The target is a HicB-like antitoxin domain protein from the Terrabacteria group, and the sequence used here may be just one domain of it. Its binding site pairs an exposed β-strand edge with a neighboring helix, which offers a hydrophobic patch bordered by acidic side chains.

Target sequence: MEIKRLTAAITQEGKWYVARCLEVEVTSQGHSIEEAISNLKEALELYFEDEEHPRINASPIIAPVEVNMAI

The starting design is a 92-residue minibinder: SIAILVMLVFDENGIAESEATYQLNGHTILIIGYATREVLELSIDIDGVVYDLEFDLRKLSLEVMLEYKSKYLKVRVFETEDGDVYVIIKYN

Structure prediction before any mutation:
Amino acid sequence: MEIKRLTAAITQEGKWYVARCLEVEVTSQGHSIEEAISNLKEALELYFEDEEHPRINASPIIAPVEVNMAI
Amino acid sequence: SIAILVMLVFDENGIAESEATYQLNGHTILIIGYATREVLELSIDIDGVVYDLEFDLRKLSLEVMLEYKSKYLKVRVFETEDGDVYVIIKYN
Repeated sequence: MEIKRLTAAITQEGKWYVARCLEVEVTSQGHSIEEAISNLKEALELYFEDEEHPRINASPIIAPVEVNMAI
Repeated sequence: SIAILVMLVFDENGIAESEATYQLNGHTILIIGYATREVLELSIDIDGVVYDLEFDLRKLSLEVMLEYKSKYLKVRVFETEDGDVYVIIKYN
């Protein structure tokens, strides 16, 4: 078993935080950011348990962009 | 393949409800969950194909998960330490 570092994008949808993995098609939810991430880890481990040759996309680069916005 | 984890949290009346919609790997997925302390009813709609599942939660514990498995769909049901339920749905 080898540690694999993957990326979660988290959004708030009503009372839920939704965590979506960016490298594979796995999502979770939780009542806090920490819970959503912990749940995503568990879903990812199950996802990979049954994948013989998983396709894992490259991890993204997260970068801020500053823009001038006319209102 | 996709996987989705959904929480079902019991209210003060012992009822848990969850409804969520996902767009994953080109699929549209609607999940509706309804639970009492004794039974989980789970409806999984994937691109208009509906899977209606029922789990006997009296058999669920921290050590014993419940499972439904078919050719394309696997569903595992787990208890949390707080006595709530989460479900992991994998679709190939």

All the structures and binding effects described here are computed, and none has been measured.

In the starting model, the binder's first strand lies along the target's strand edge, with binder Ala3, Leu5 and Met7 making backbone hydrogen bonds to the stretch from target Glu25 to Gln29. Binder Arg76, Tyr86, Ile88 and Lys90 meet the helix. Each step is compared with the baseline, meaning the best design so far, and its mutations carry forward only if it improves on that design. Mutations are always in the binder.

Step 1 combines Ser1→Arg, Leu30→Tyr, Gly33→Ala and Thr80→Ser. Only Ser1 has steady contact with the target, resting against Tyr47 and hydrogen bonding to Glu51. The set is predicted to weaken binding. The variant cannot be placed reliably on the target, so the cause could be either the loss of the serine's contacts or the changes within the binder's own sheet.

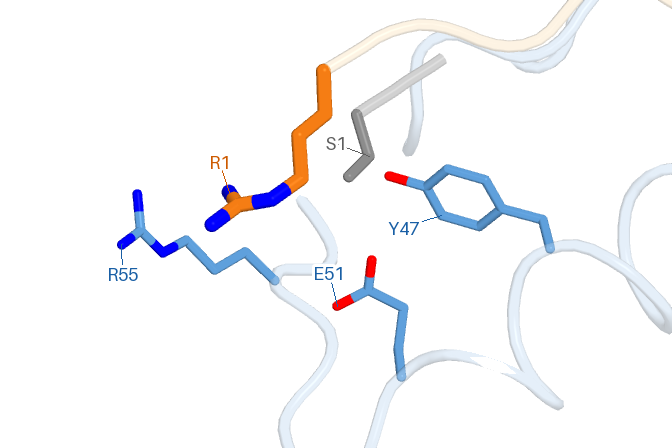
Ser1→Arg near target Tyr47, Glu51 and Arg55, with the old side chain in gray, the new one in orange and target residues in blue. These views use one predicted model apiece and draw its polar contacts as dashes; the text goes by what most predictions agree on, which may be fewer bonds.

Step 2 makes Glu63→Asp in a loop that has no lasting contact with the target. Predicted binding is essentially unchanged. The aspartate also stays clear of the target, and it keeps the same charge, so the interface probably has little to respond to.

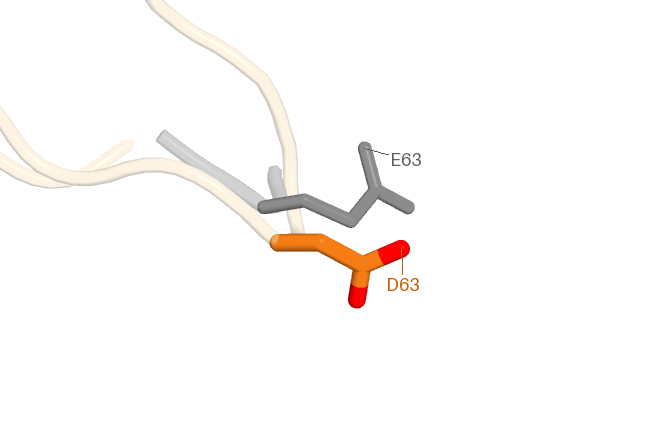
Glu63→Asp, with no target residue near enough to be drawn.

Step 3 brings together Ser1→Asp, Ala3→Arg, Asn25→Leu and Ile88→Leu. In the baseline, Ser1 meets target Tyr47 and Glu51, while Ala3 pairs with the target strand and nestles against its Val26 and Tyr47. Binder Asn25 hydrogen bonds to target Glu25, and Ile88 lies on the target helix. The predicted effect is strongly negative, and no dependable complex emerges. A long, charged arginine in the alanine's small space is a plausible cause, though the four mutations cannot be separated here.

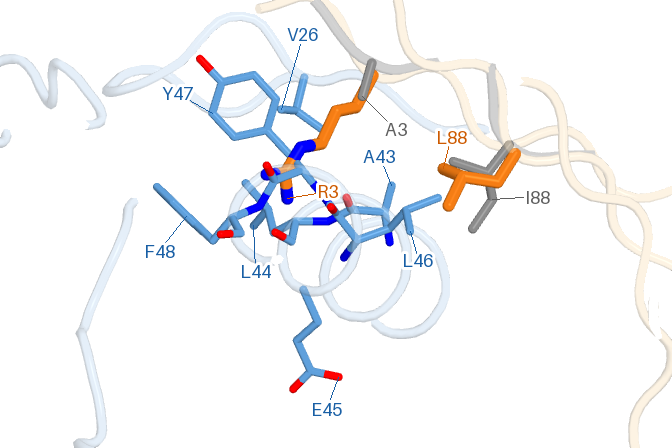
Ala3→Arg and Ile88→Leu laid onto the baseline's pose, near target Val26, Ala43, Leu46 and Tyr47.

In step 4, Tyr22→Asp replaces a ring on the binder's second strand that leans on target Thr27. The variant is about level with the baseline by the score and is not kept. Asp22 forms a salt bridge with target Arg20, and binder Leu24 settles against target Glu25. These gains may simply offset the lost ring contact.

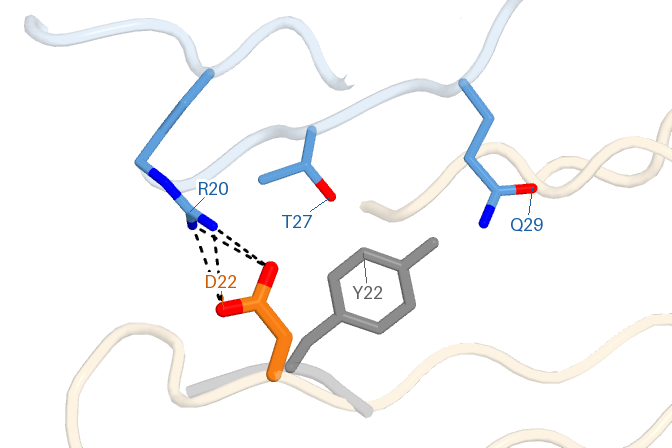
Tyr22→Asp with target Arg20, Thr27 and Gln29.

Step 5 tries Ile88→Arg, where the isoleucine sits against Glu42, Ala43 and Leu46 of the target helix. This is predicted to weaken binding greatly, leaving the binder without a well-defined position. Although acidic residues are nearby, this spot appears to need a hydrophobic side chain, and burying a charge against alanine and leucine would be costly.

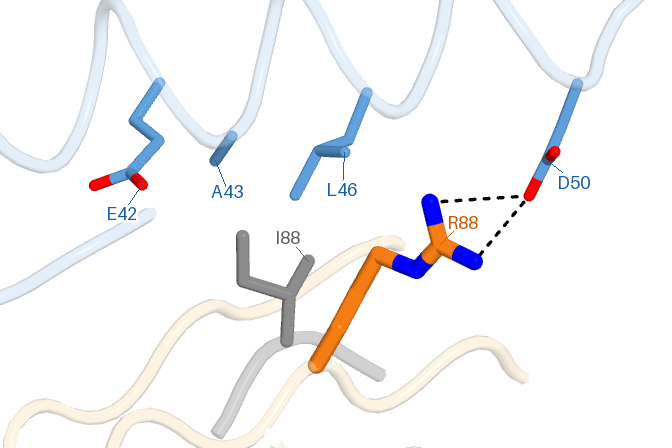
Ile88→Arg beside target Glu42, Ala43, Leu46 and Asp50.

Step 6 is Ala3→Ile. The alanine's backbone bonds to target Glu25 and Thr27, and its methyl group lies by target Val26 and Tyr47. By the score, the variant is far inferior. No trustworthy arrangement of the two chains is found. Isoleucine keeps the site hydrophobic, so the likely problem is bulk that pushes the paired strands apart.

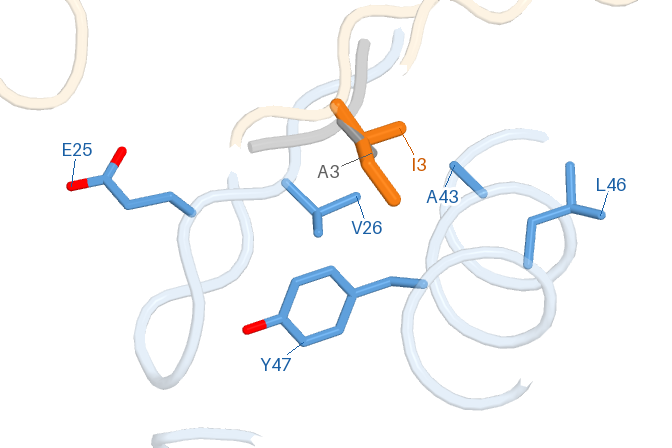
Ala3→Ile among target Glu25, Val26, Ala43, Leu46 and Tyr47.

Step 7 makes Ala3→Tyr at the same spot beside target Val26 and Tyr47. Binding is predicted to weaken sharply, and the docking becomes uncertain. Charged, aliphatic and aromatic replacements have now all appeared in much poorer variants, the latter two as single mutations. What they share is size, which suggests there is room here for little more than a methyl group.

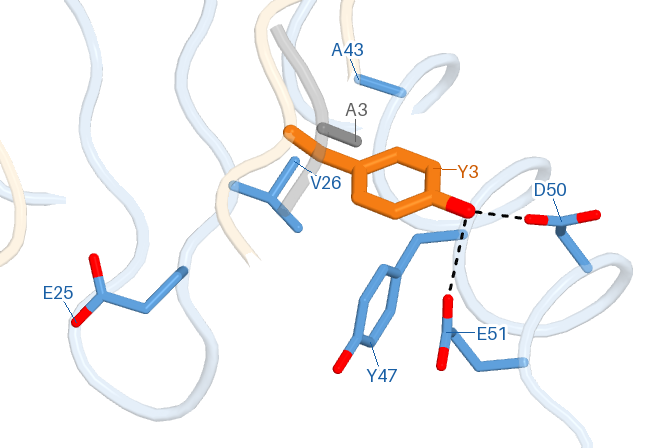
Ala3→Tyr with nearby target residues including Val26, Ala43, Tyr47 and Glu51.

Step 8 combines Ile4→Gln, Leu5→Tyr, Tyr22→Phe and Asn92→Ser. Ile4 and Tyr22 both touch target Thr27, Leu5 bonds to that residue's backbone and lies against target Ser28 and Asn39, and Asn92 only grazes target Glu51. The predicted effect is large and negative. With no reliable complex to inspect, the cause stays open, although a tyrosine at position 5 could crowd the gap between the target's strand and helix.

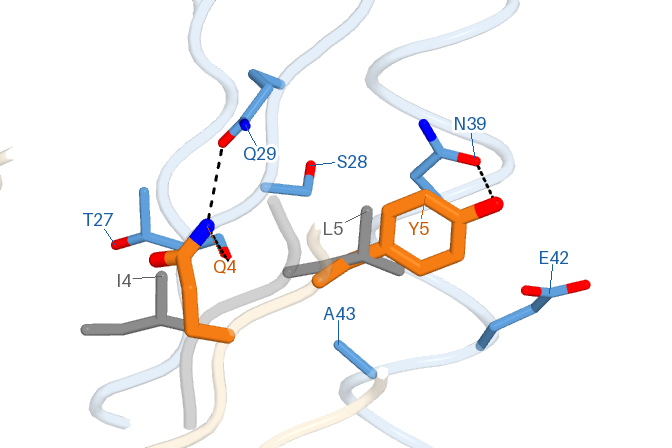
Leu5→Tyr and Ile4→Gln near target Thr27, Ser28, Gln29 and Asn39.

Step 9 changes that leucine alone, with Leu5→Asn next to target Ser28 and Asn39. This variant is far inferior by the score, and its placement on the target is unresolved. In this baseline, the polar amide may give up the leucine's packing without finding hydrogen bonds good enough to compensate.

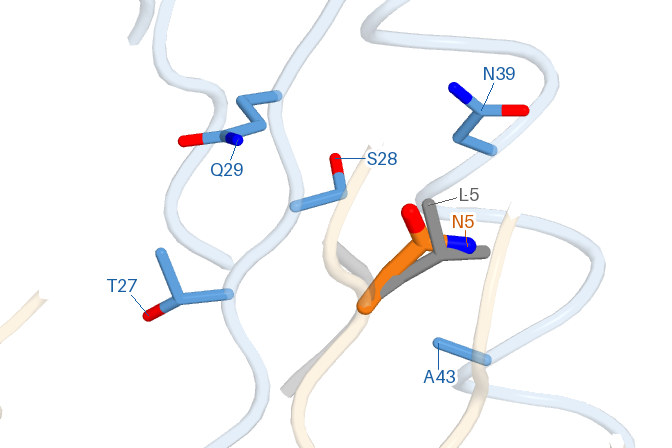
Leu5→Asn with target Thr27, Ser28, Gln29, Asn39 and Ala43.

In step 10, Ser18→Ala removes a hydroxyl from a second-strand residue that just brushes target Gln29. The predicted effect is neutral. The alanine has no steady target contact, and the serine was probably contributing little.

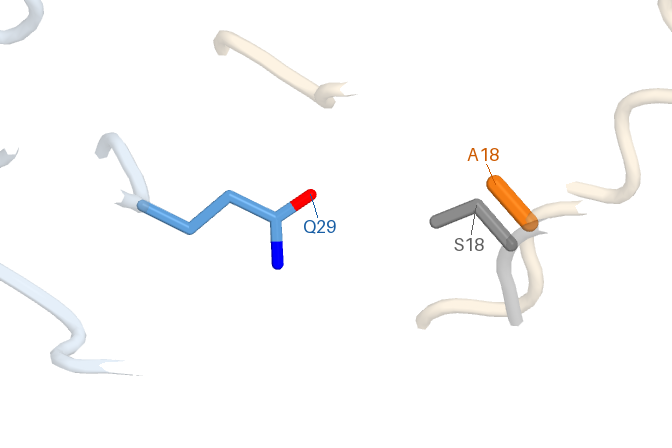
Ser18→Ala near target Gln29.

Step 11 applies Met7→Ile, Tyr22→Trp, Leu24→Ala and Arg76→Val. Met7 rests on target Trp16 and Gln29, Tyr22 touches target Thr27, and Leu24 skims target Glu25 and Thr27. Arg76 lies across target Leu46 and forms a salt bridge with Glu49. Together the mutations are predicted to weaken binding severely, and the model settles on no clear binding mode. Disturbing the strand and helix contacts at once may be too much, but no single mutation can be blamed.

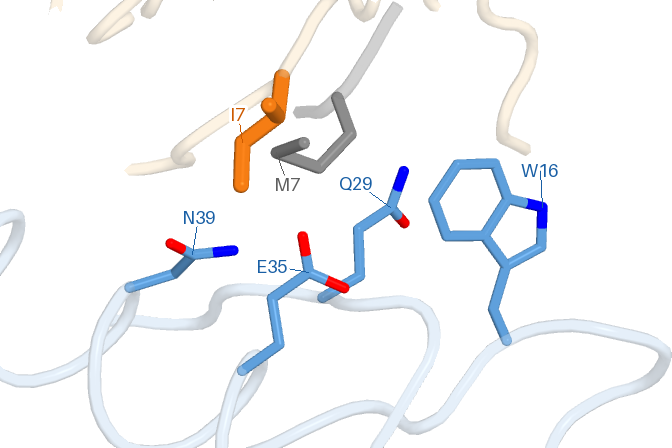
Met7→Ile beside target Trp16, Gln29, Glu35 and Asn39.

Step 12, still working from the starting design, makes Tyr86→Lys. The tyrosine lies against target Glu42 and hydrogen bonds to it. This mutation is predicted to strengthen binding greatly, and it enters the baseline. Lys86 forms a salt bridge with target Glu42 and a hydrogen bond with target Asn39, while binder Met7 gains contact with target Glu35. A flexible, positive side chain seems to suit this polar, acidic part of the helix much better than a rigid ring. The contrast with position 88 is instructive: two residues along the same strand, over a more hydrophobic surface, a positive charge fares very poorly.

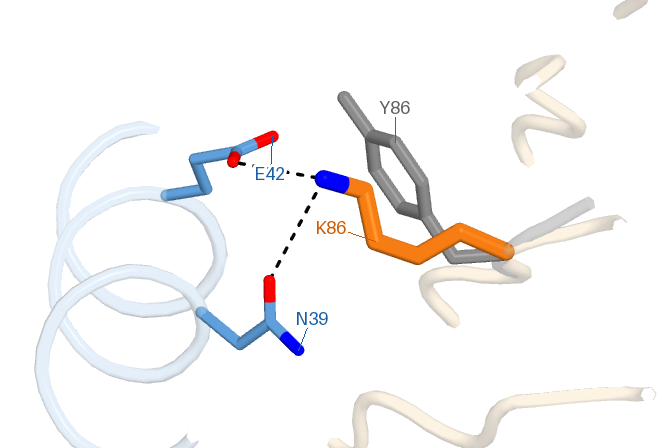
Tyr86→Lys with target Asn39 and Glu42.

Step 13 tries Leu5→Ile. In the new baseline, the leucine pairs with the backbone of target Thr27 and touches target Ser28, Asn39 and Ala43. The predicted effect is strongly negative, with no convincing docked structure. Leucine and isoleucine have the same size and similar hydrophobicity, so shape is the likely issue. Isoleucine branches right beside the backbone, where the two strands need to approach closely.

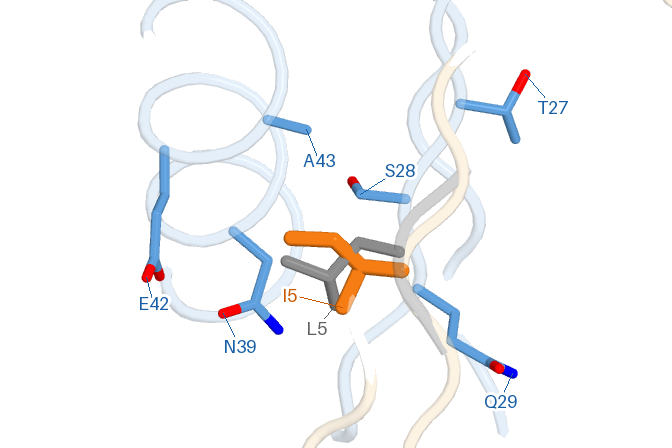
Leu5→Ile among target residues including Thr27, Ser28, Asn39 and Ala43.

Step 14 is Arg76→Lys, at the residue that covers target Leu46 and pairs with target Glu49. The variant is inferior by the score. Lys76 makes only glancing contact with either partner. Binder Phe78 picks up target Leu46, but binder Lys74 loses a salt bridge to target Glu49, and Ile88 loses touch with target Ala43. Charge alone is apparently not enough, and arginine's longer reach and broad, flat tip probably matter.

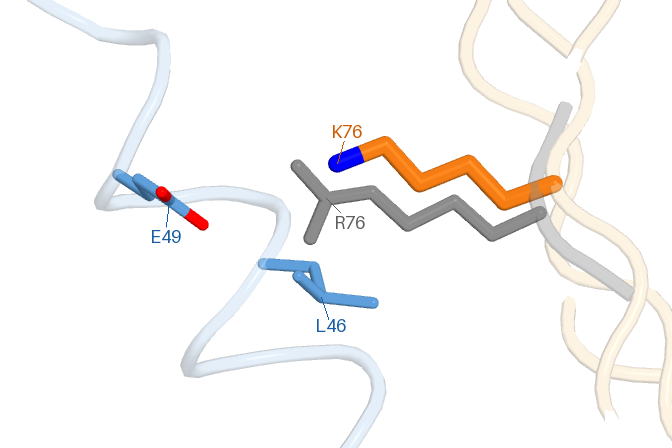
Arg76→Lys beside target Leu46 and Glu49.

In step 15, Ile2→Phe alters a first-strand residue that rests against target Glu25. The predicted effect is positive, so Phe2 joins Lys86 in the baseline. The phenylalanine touches the same glutamate, and the contacts do not explain the gain, though a ring may offer a broader packing surface.

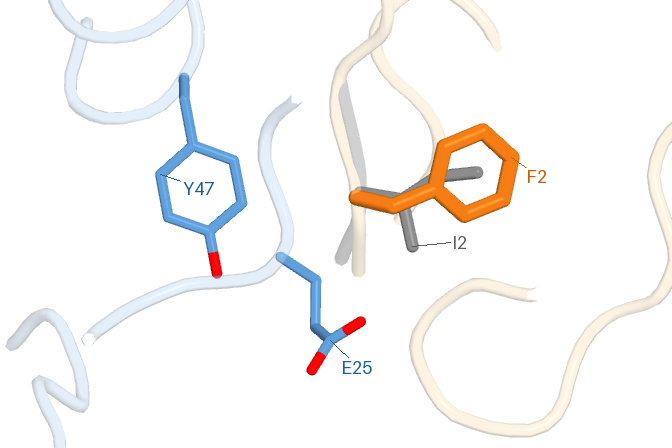
Ile2→Phe with target Glu25 and Tyr47.

Step 16 makes Leu24→Lys, where the leucine only lightly meets target Glu25 and Thr27. Predicted binding stays about the same, and the leucine is retained. The lysine lies along target Glu25 and hydrogen bonds to Thr27, but binder Ile4 and Tyr22 both lose their contact with that threonine. The new interactions seem to replace existing ones without adding to them.

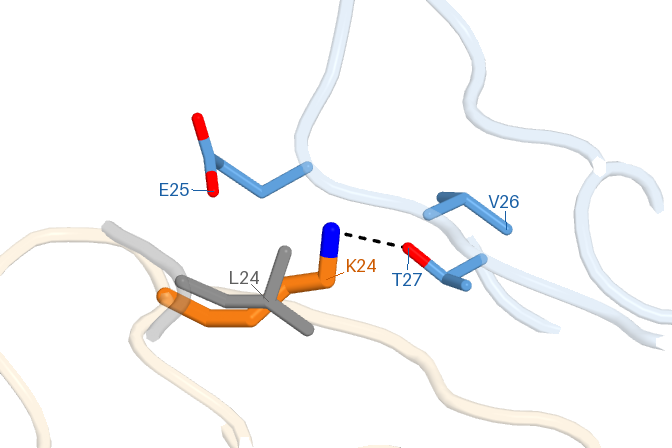
Leu24→Lys near target Glu25, Val26 and Thr27.

Step 17 combines Leu5→Ala, Val9→Asp, Ala20→Asn and Thr36→Asp. Leu5 sits against target Ser28, Asn39 and Ala43, Val9 touches target Trp16 in this baseline, and the other two have no regular target partner. The set is predicted to strengthen binding, and all four mutations carry forward.

Ala5 keeps the backbone pairing with target Thr27 and adds pairing with Gln29, while still touching Ser28 and Asn39. Asp9 forms a salt bridge with target Lys15 and a hydrogen bond with His31, Asn20 hydrogen bonds to target Gln29, and Asp36 stays out of the interface. Binder Ala3, Val6 and Met7 also gain contacts with target Ala43, Gln29 and His31, respectively. The smaller residue at position 5 may let the strand sit closer while the new polar groups secure its end, but the credit belongs to the set.

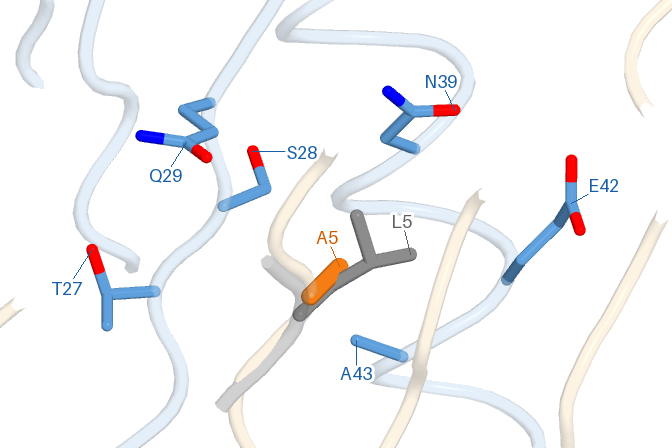
Leu5→Ala with target residues including Thr27, Ser28, Gln29 and Asn39.

Step 18 combines Ala5→Asn, Asp9→Val, Asn25→Ala and Glu38→Lys. Ala5 pairs with target Thr27 and Gln29, Asp9 engages target Lys15 and His31, Asn25 meets target Glu25, and Glu38 has no steady target contact. By the score, the variant is inferior.

Val9 touches target Trp16 but lacks the aspartate's salt bridge and hydrogen bond. Binder Ala3 also loses target Ala43, and Met7 loses target His31, while Ala25 preserves the contacts with target Glu25. Asn5 keeps the strand pairing and adds a hydrogen bond to the backbone of target Asn39, so asparagine can be accommodated here, in contrast to step 9. The lost polar contacts at position 9 and a looser fit along the strand are both plausible causes.

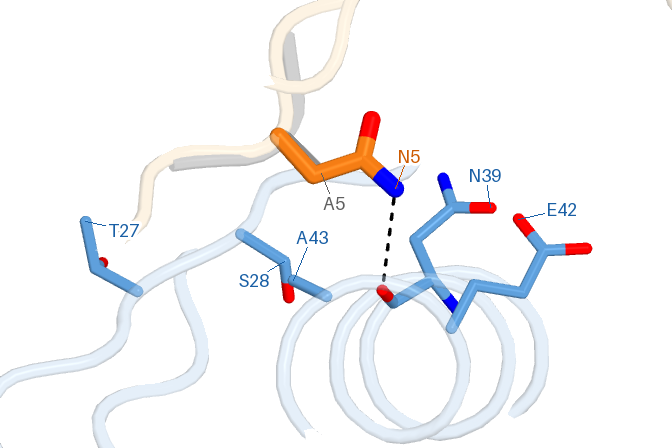
Ala5→Asn near target Thr27, Ser28, Asn39, Glu42 and Ala43.

The best design overall is the one from step 17, which is far superior to the start by the score and has a confidently predicted interface. It carries Ile2→Phe, Leu5→Ala, Val9→Asp, Ala20→Asn, Thr36→Asp and Tyr86→Lys.

Final sequence: SFAIAVMLDFDENGIAESENTYQLNGHTILIIGYADREVLELSIDIDGVVYDLEFDLRKLSLEVMLEYKSKYLKVRVFETEDGDVKVIIKYN

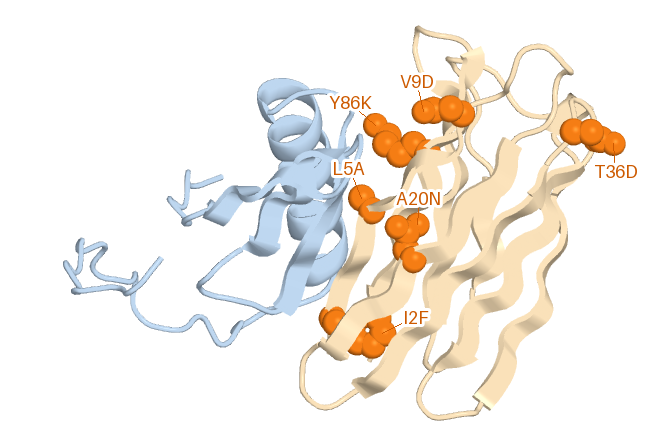
The final complex, with the target in pale blue, the binder in pale orange and side chains that differ from the start as orange spheres.

Against this target, the predictions favor a binder strand that pairs closely with the backbone from target Glu25 to Gln29. Binder position 3 is best left as alanine. Position 5 is also alanine in the best design, and it accepts leucine, whereas isoleucine or asparagine alone in place of that leucine is heavily penalized. Phenylalanine is preferred over isoleucine at position 2, and Met7 supplies packing near target Trp16 and His31. At that end of the strand, the favored combination includes Asp9 facing target Lys15 and His31, with Asn20 reaching target Gln29.

Along the helix, the predictions favor a hydrophobic center with positive charges around it. Binder Ile88 covers target Ala43 and Leu46, Lys86 serves target Asn39 and Glu42, and Arg76 spans target Leu46 and Glu49, while Lys74 and Lys90 meet the target's acidic loop from Glu49 to Glu51. Binder positions 18, 22, 24 and 63 tolerate the single mutations tried. The changes to avoid are added bulk at position 3, branching next to the backbone at position 5, arginine in the hydrophobic seat at position 88, and a shorter side chain in place of Arg76.